# A helical minibinder against a DinB-like domain-containing protein

The starting design was a 94-residue minibinder whose three helices lay against strands, loops and helical segments of its target, a DinB-like domain-containing protein.

Target sequence: MTDTAPRTPADAVTAMVDHVLTLAATWPNWDGKLAHVDDRVYTPHKAIRRVADHLIDHLAELEARLAGEEPRPDHWHASTVTTEADLAPFTPQDFDEARSRLTRLARIWANRLDALSDDQLDDSPGEGWSFRELAHHLEGSTYYADAVGDLS

Starting binder: SEEAAERLKALGAELKEMRSEMRRLKREGRYDEYEEAFRRFSAKAVEYIRILLAAGDLSPRARERLEYALEEHSSFVKIYAKIRARYASSSSSQ

Here is the predicted structure of the unmutated complex.
């Protein structure tokens, strides 16, 4: 039996991005067929966009709350709409751009989360998520990459 | 209106049957047929949602959710022709 420590919030976000990028490295092999999961449609470009949108939108939420401001409603958060741009081939250039963007976003998240005390991480805003819960929500963003899957 | 309510009931029954067919096609790995069925479902869903939105008795949250669903289904119907054109253009020339 192996004892393992629970993953920190920062490690959860980092692990999510690492998982997404491991899959995305195979997506230049994508044959153009849509991934149909849970009555939703995904492509390599859509999966990257959905992951990035979650990181960006929730970072804005985190920063607003830390500044003592009420987060503004998210009208374009985690858009489910598939666009024509999402249908484009996923090139090695697209992977390079996705890796750069997601790695830098993950680093920002990790630095912010590591700077918070346990009290700050667990402070719950009534009906909203604590920052610890928010990090675990972000961990669930692997769903979008898993929908496309390993295309080795 | 009474006519709208009857139309909603008919559309709802059709959408339920279409969803069952889609799930069956997906389980059987019949992806081209699934995509066409999803297009038909989306086109029917657009009509259903438009009637609901026009009825006007919705909470702000319910209206917002329906507007997102409307946009999702409408956009899929529009992009479907491009999806099919891509498959056709990727066919090998003899």
């Amino acid at each position: 039996m192996t004892d393992t420590a629970p993953r920190t919030p920062a490690d959860a976000v980092t692990a999510m991005v690492d998982h997404v990028l491991t899959l995305a490295a195979t997506w230049p092999n994508w044959d153009g067929k849509l991934a149909h999961v849970d009555d939703r449609v995904y492509t390599p470009h859509k999966a990257i966009r959905r992951v990035a949108d979650h990181l960006i939108d929730h970072l804005a939420e985190l920063e607003a709350r830390l500044a003592g401001e009420e987060p503004r409603p998210d009208h374009w958060h985690a858009s489910t709409v598939t666009t024509e741009a999402d249908l484009a081939p996923f090139t090695p250039q697209d992977f390079d751009e996705a890796r750069s963007r997601l790695t830098r976003l993950a680093r920002i998240w990790a630095n912010r989360l590591d700077a918070l005390s346990d009290d700050q991480l667990d402070d719950s805003p009534g009906e909203g998520w604590s920052f610890r819960e928010l990090a675990h929500h972000l961990e669930g963003s692997t769903y979008y990459a898993d929908a496309v899957g390993d295309l080795s | 209106s009474e006519e709208a309510a009857e139309r909603l009931k008919a559309l709802g029954a059709e959408l339920k049957e279409m969803r069952s067919e889609m799930r069956r096609l997906k389980r059987e790995g019949r992806y081209d047929e699934y995509e066409e069925a999803f297009r038909r479902f989306s086109a029917k869903a657009v009509e259903y949602i438009r009637i609901l939105l026009a009825a006007g008795d919705l909470s702000p949250r319910a209206r917002e959710r329906l507007e997102y669903a409307l946009e999702e289904h409408s956009s899929f119907v529009k992009i479907y022709a491009k999806i099919r054109a891509r498959y056709a253009s990727s066919s090998s020339s003899q």

On binder helix 1, Arg19 formed a salt bridge with target Asp39, and Lys26 hydrogen-bonded to the backbone of target His36. Helix 2 placed Tyr34 and Glu35 against that histidine, with Phe38 nearby. Helix 3 ran past target Arg40 and Val41 and along the stretch from Val81 to Leu87.

All structures and binding changes were computed, and none was confirmed by measurement. Each design was made from, and compared with, the best one so far, called the reference. Mutations always refer to the binder.

## 1. F38Y

Binding was modelled for F38Y, and the mutation hurt it. Binder Phe38 had rested against target Asp39 and Val41, whereas the variant could not be placed reliably. The added hydroxyl may have been awkward to bury there.

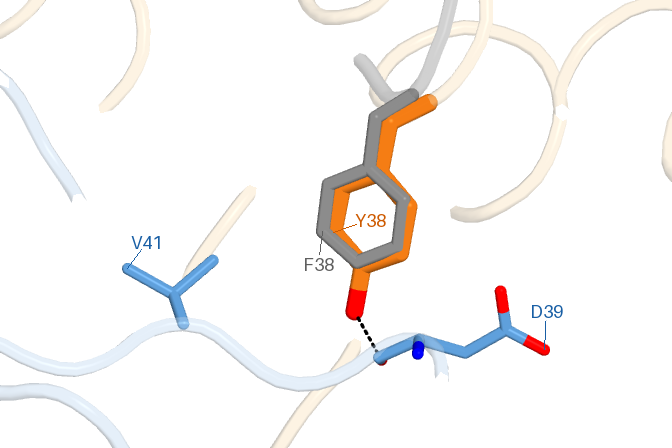
F38Y beside target Asp39 and Val41, with the old side chain gray, the new one orange and target residues blue. These views use one predicted model apiece and draw its polar contacts as dashes; some don't hold up in repeat predictions, and the text doesn't count them.

## 2. F38M/E71L/F76I

With F38M/E71L/F76I in place, the target was predicted to be engaged about as well as by the reference, which was retained. All three positions lost steady contact, including both former phenylalanines at target Val41. Binder Lys26 shifted its bonds to target Asp38 and Asp39, and binder Tyr31 met target His36, perhaps compensating.

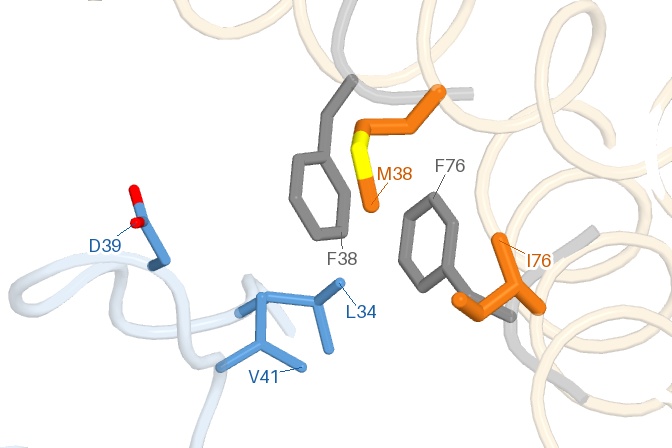
F38M and F76I with target Leu34, Asp39 and Val41.

## 3. E35N

Predicted binding strength for E35N seemed lower than for the reference. Binder Glu35 had lain against target His36 and hydrogen-bonded to it. Asparagine is shorter and uncharged, so it may have missed that partner, though no dependable pose emerged to show this.

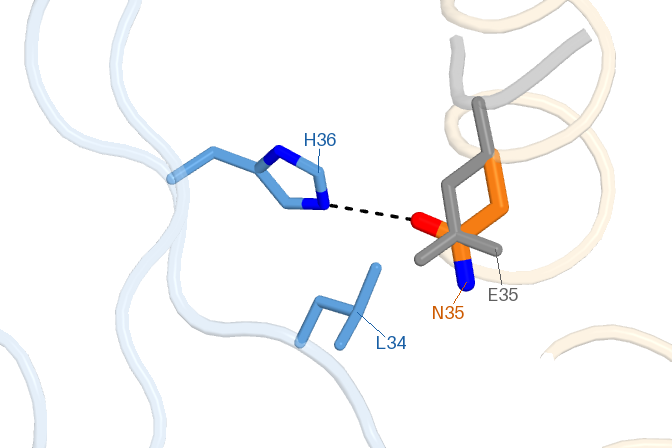
E35N near target Leu34 and His36.

## 4. E72Q

In silico, the affinity of E72Q improved, making it the new reference. On helix 3, glutamine gave up the salt bridge to target Arg40 but stayed against it. Binder Tyr68, His73 and Ser75 gained contacts with target Thr80, Asp39 and Val81, respectively. These may have outweighed the losses, which included a hydrogen bond to the backbone of target Thr82.

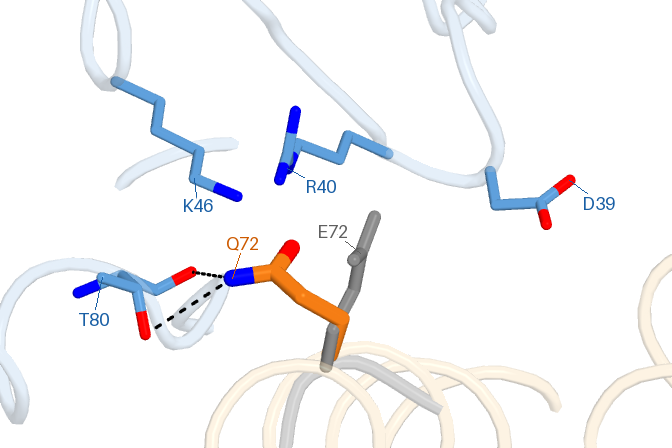
E72Q with target Asp39, Arg40, Lys46 and Thr80, the old binder laid onto the new pose.

## 5. K26R

Binding was evaluated for K26R, which was predicted to hurt it badly. Binder Lys26 had donated a hydrogen bond to the backbone of target His36. Arginine kept the charge, yet left the complex uncertain, suggesting that its broader tip fitted poorly.

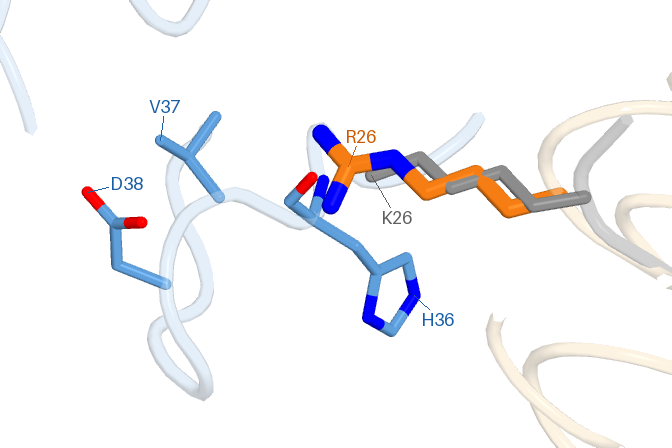
K26R laid onto the earlier design's pose, near target His36, Val37 and Asp38.

## 6. F76Y

With F76Y in place, modelled engagement of the target was better, and this design became the reference. The helix 3 ring still lay against target His36 and Val41, while binder His73 gained a hydrogen bond to target Asp39. The new hydroxyl had no evident target partner, so its benefit may have been indirect.

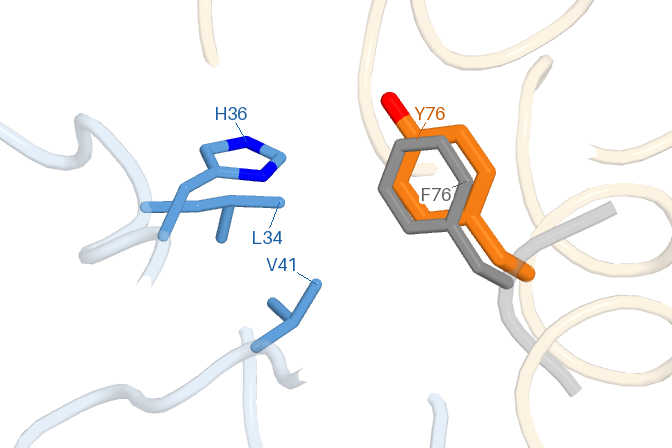
F76Y among target Leu34, His36 and Val41.

## 7. Y68E/E71A/V77L

Computed binding strength for Y68E/E71A/V77L appeared higher than for the reference, and all three helix 3 mutations were carried forward. Binder Glu68 kept the tyrosine's contact with target Thr80 but lost its hold on target Arg40. Position 71 only grazed the target before and after, and position 77 had no lasting contact. Binder Ile79 newly reached target Leu87, but other interactions disappeared, so the contacts did not clearly explain the gain.

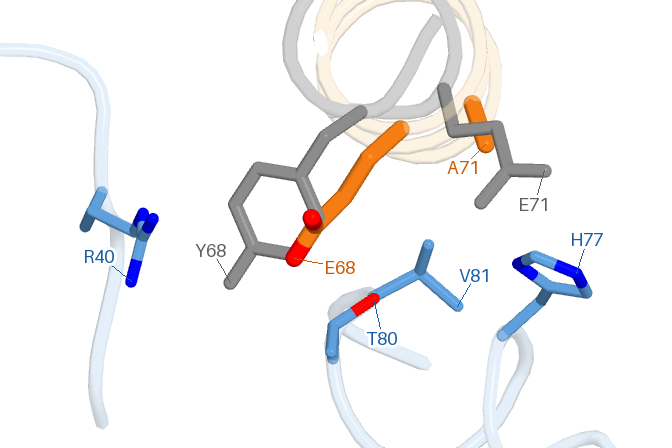
Y68E and E71A with target Arg40, His77, Thr80 and Val81.

## 8. E35N/F41R/E68H

In silico, the affinity of E35N/F41R/E68H fell far below that of the reference. The replaced residues had touched target His36, Asp39 and Thr80, respectively, and the variant found no trustworthy pose. Arginine near an aspartate might look attractive, but it came with the already unfavorable E35N, and its own effect could not be separated.

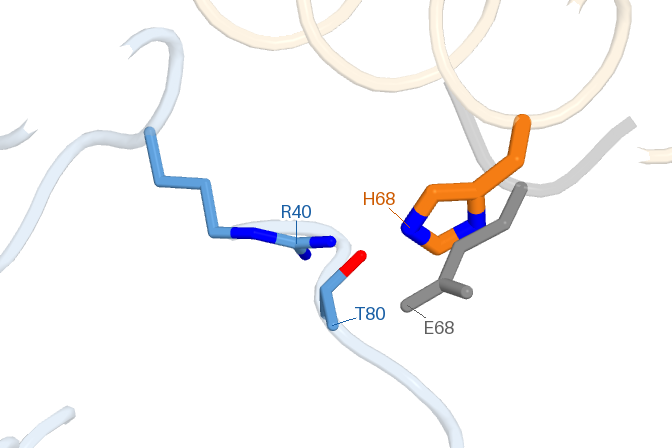
E68H beside target Arg40 and Thr80.

## 9. F38Y

Binding was modelled for F38Y on the current reference, and the mutation weakened it. Binder Tyr38 stayed against target His36 and Val41 and hydrogen-bonded to the backbone of target Asp39. However, both this position and binder His73 stopped packing against that aspartate, and binder Ser90 lost its bond to target Asp31. The new hydrogen bond apparently did not repay the disturbance.

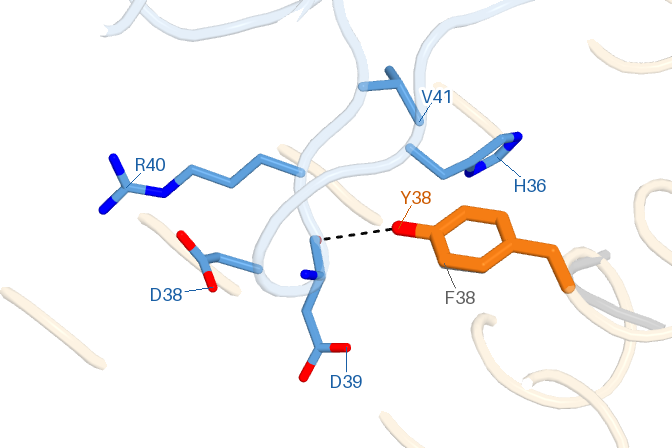
F38Y with target His36, Asp39 and Val41.

## 10. E35D/F38Y/K82Q

With E35D/F38Y/K82Q in place, predicted engagement was far worse than for the reference, and no reliable complex emerged. The mutations shortened the acid facing target His36, repeated the unfavorable tyrosine and removed the charge paired with target Glu84. Any of these could have contributed.

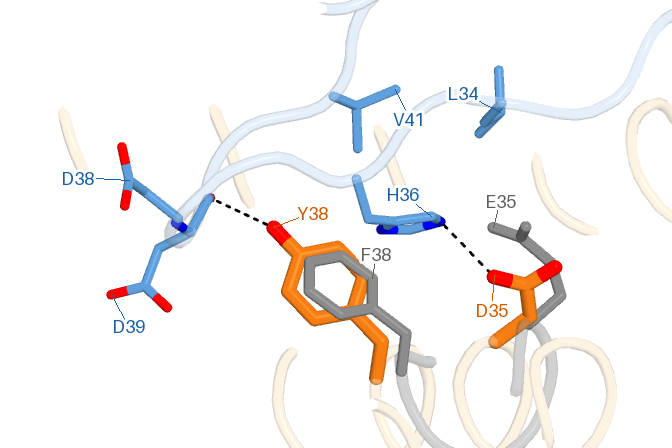
F38Y and E35D near target Leu34, His36, Asp39 and Val41.

## 11. S90Q

Predicted binding strength for S90Q seemed level with the reference, so the mutation was not kept. Binder Ser90, at the end of helix 3, had hydrogen-bonded to the backbone of target Asp31. Glutamine merely brushed target Asp31 and Gly32, suggesting that this peripheral bond was dispensable.

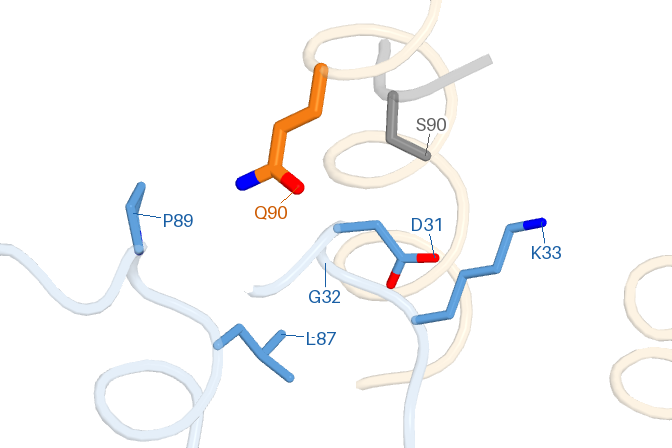
S90Q near target Asp31, Gly32 and Lys33.

## 12. E35S

In silico, the affinity of E35S declined sharply relative to the reference. The variant could not be positioned with confidence. As with asparagine, a short neutral side chain probably could not replace the glutamate's packing and hydrogen bond at target His36.

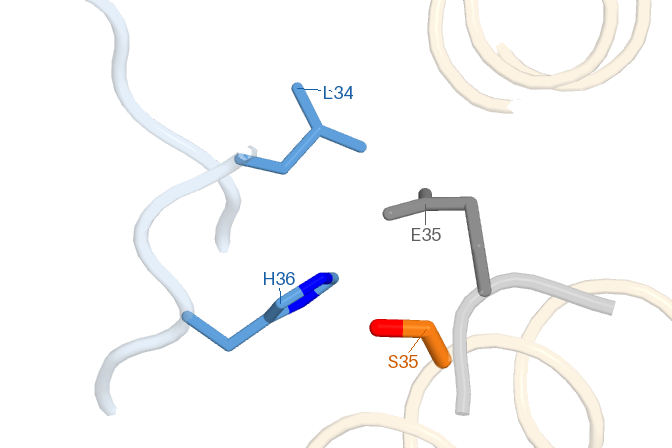
E35S beside target Leu34 and His36.

## 13. Y31E/S75A/I79L

Binding was evaluated for Y31E/S75A/I79L, which was predicted to help and became the reference. On helix 2, binder Glu31 formed a salt bridge with target Lys33, where tyrosine had made no stable contact. On helix 3, Leu79 kept target Thr82, Thr83 and Leu87 and added Glu84, while binder Ala75 only skimmed the surface. Both the charge pair and the broader packing were plausible causes, but neither was tested alone.

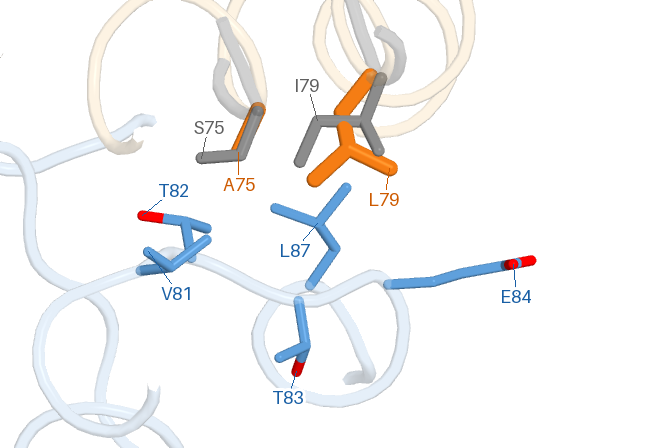
I79L and S75A with target Val81, Thr82, Thr83, Glu84 and Leu87.

## 14. E64Y/Q72Y/A75N

With E64Y/Q72Y/A75N in place, the target was predicted to be engaged much less well than by the reference. The new helix 3 side chains hydrogen-bonded to the target backbone at His77, Val41 and Thr82, respectively. Yet binder Glu68 lost a salt bridge it had by then formed with target Arg40, and binder Tyr76 left target Leu34. The added bulk may have displaced the helix.

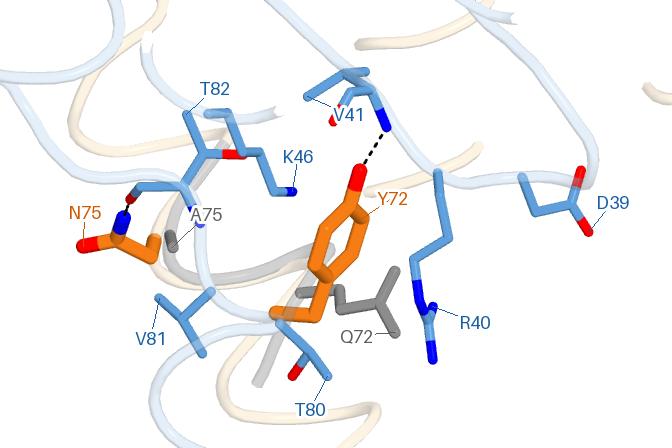
Q72Y and A75N with target Arg40, Val41, Thr80, Val81 and Thr82.

## 15. F38Y/R86M/S90L

Computed binding strength for F38Y/R86M/S90L appeared lower than for the reference. Binder Tyr38 again bonded to the backbone of target Asp39. On helix 3, Met86 and Leu90 still touched the target, but these nonpolar side chains gave up hydrogen bonds to its backbone at Leu87 and Asp31. Since F38Y had been unfavorable alone, their share was unclear.

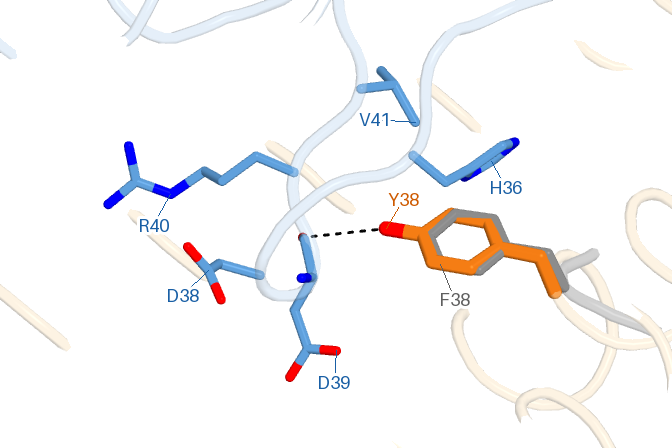
F38Y among target His36, Asp38, Asp39, Arg40 and Val41.

## The overall best design

Design 13 was the best, with predicted binding far better than at the start and a confidently modelled interface. It carried Y31E/Y68E/E71A/E72Q/S75A/F76Y/V77L/I79L.

Final binder: SEEAAERLKALGAELKEMRSEMRRLKREGREDEYEEAFRRFSAKAVEYIRILLAAGDLSPRARERLEEALAQHSAYLKLYAKIRARYASSSSSQ

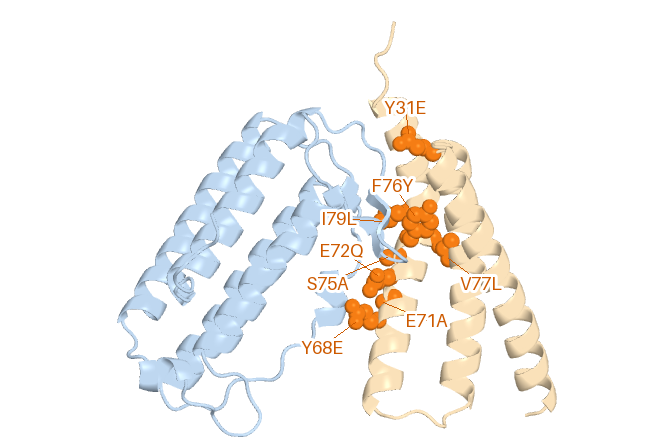
The whole final complex, with the target pale blue, the binder pale orange and side chains that differ from the start as orange spheres.

## What this target wants from a binder

Around target His36, Asp39 and Val41, the predictions favored keeping binder Lys26 for its backbone hydrogen bond, Glu35 as a long acidic partner for the histidine, and a nonpolar residue at position 38. Phenylalanine served there, and methionine was tolerated in one combination.

On helix 3, single mutations supported neutral Gln72 against target Arg40 and tyrosine at binder position 76. Binder Glu31 facing target Lys33, Glu68 near target Arg40 and Thr80, and Leu79 against target Leu87 were favored only within groups of mutations. Binder Arg19, Lys82, Ile83 and Arg86 supplied further salt bridges and packing, but were never tested individually.

The predictions argued against arginine at binder position 26, shorter side chains at 35, tyrosine at 38, and enlarging 64, 72 and 75 together. New hydrogen bonds alone were a poor guide, since several appeared in designs that lost neighboring contacts and were predicted to bind more weakly.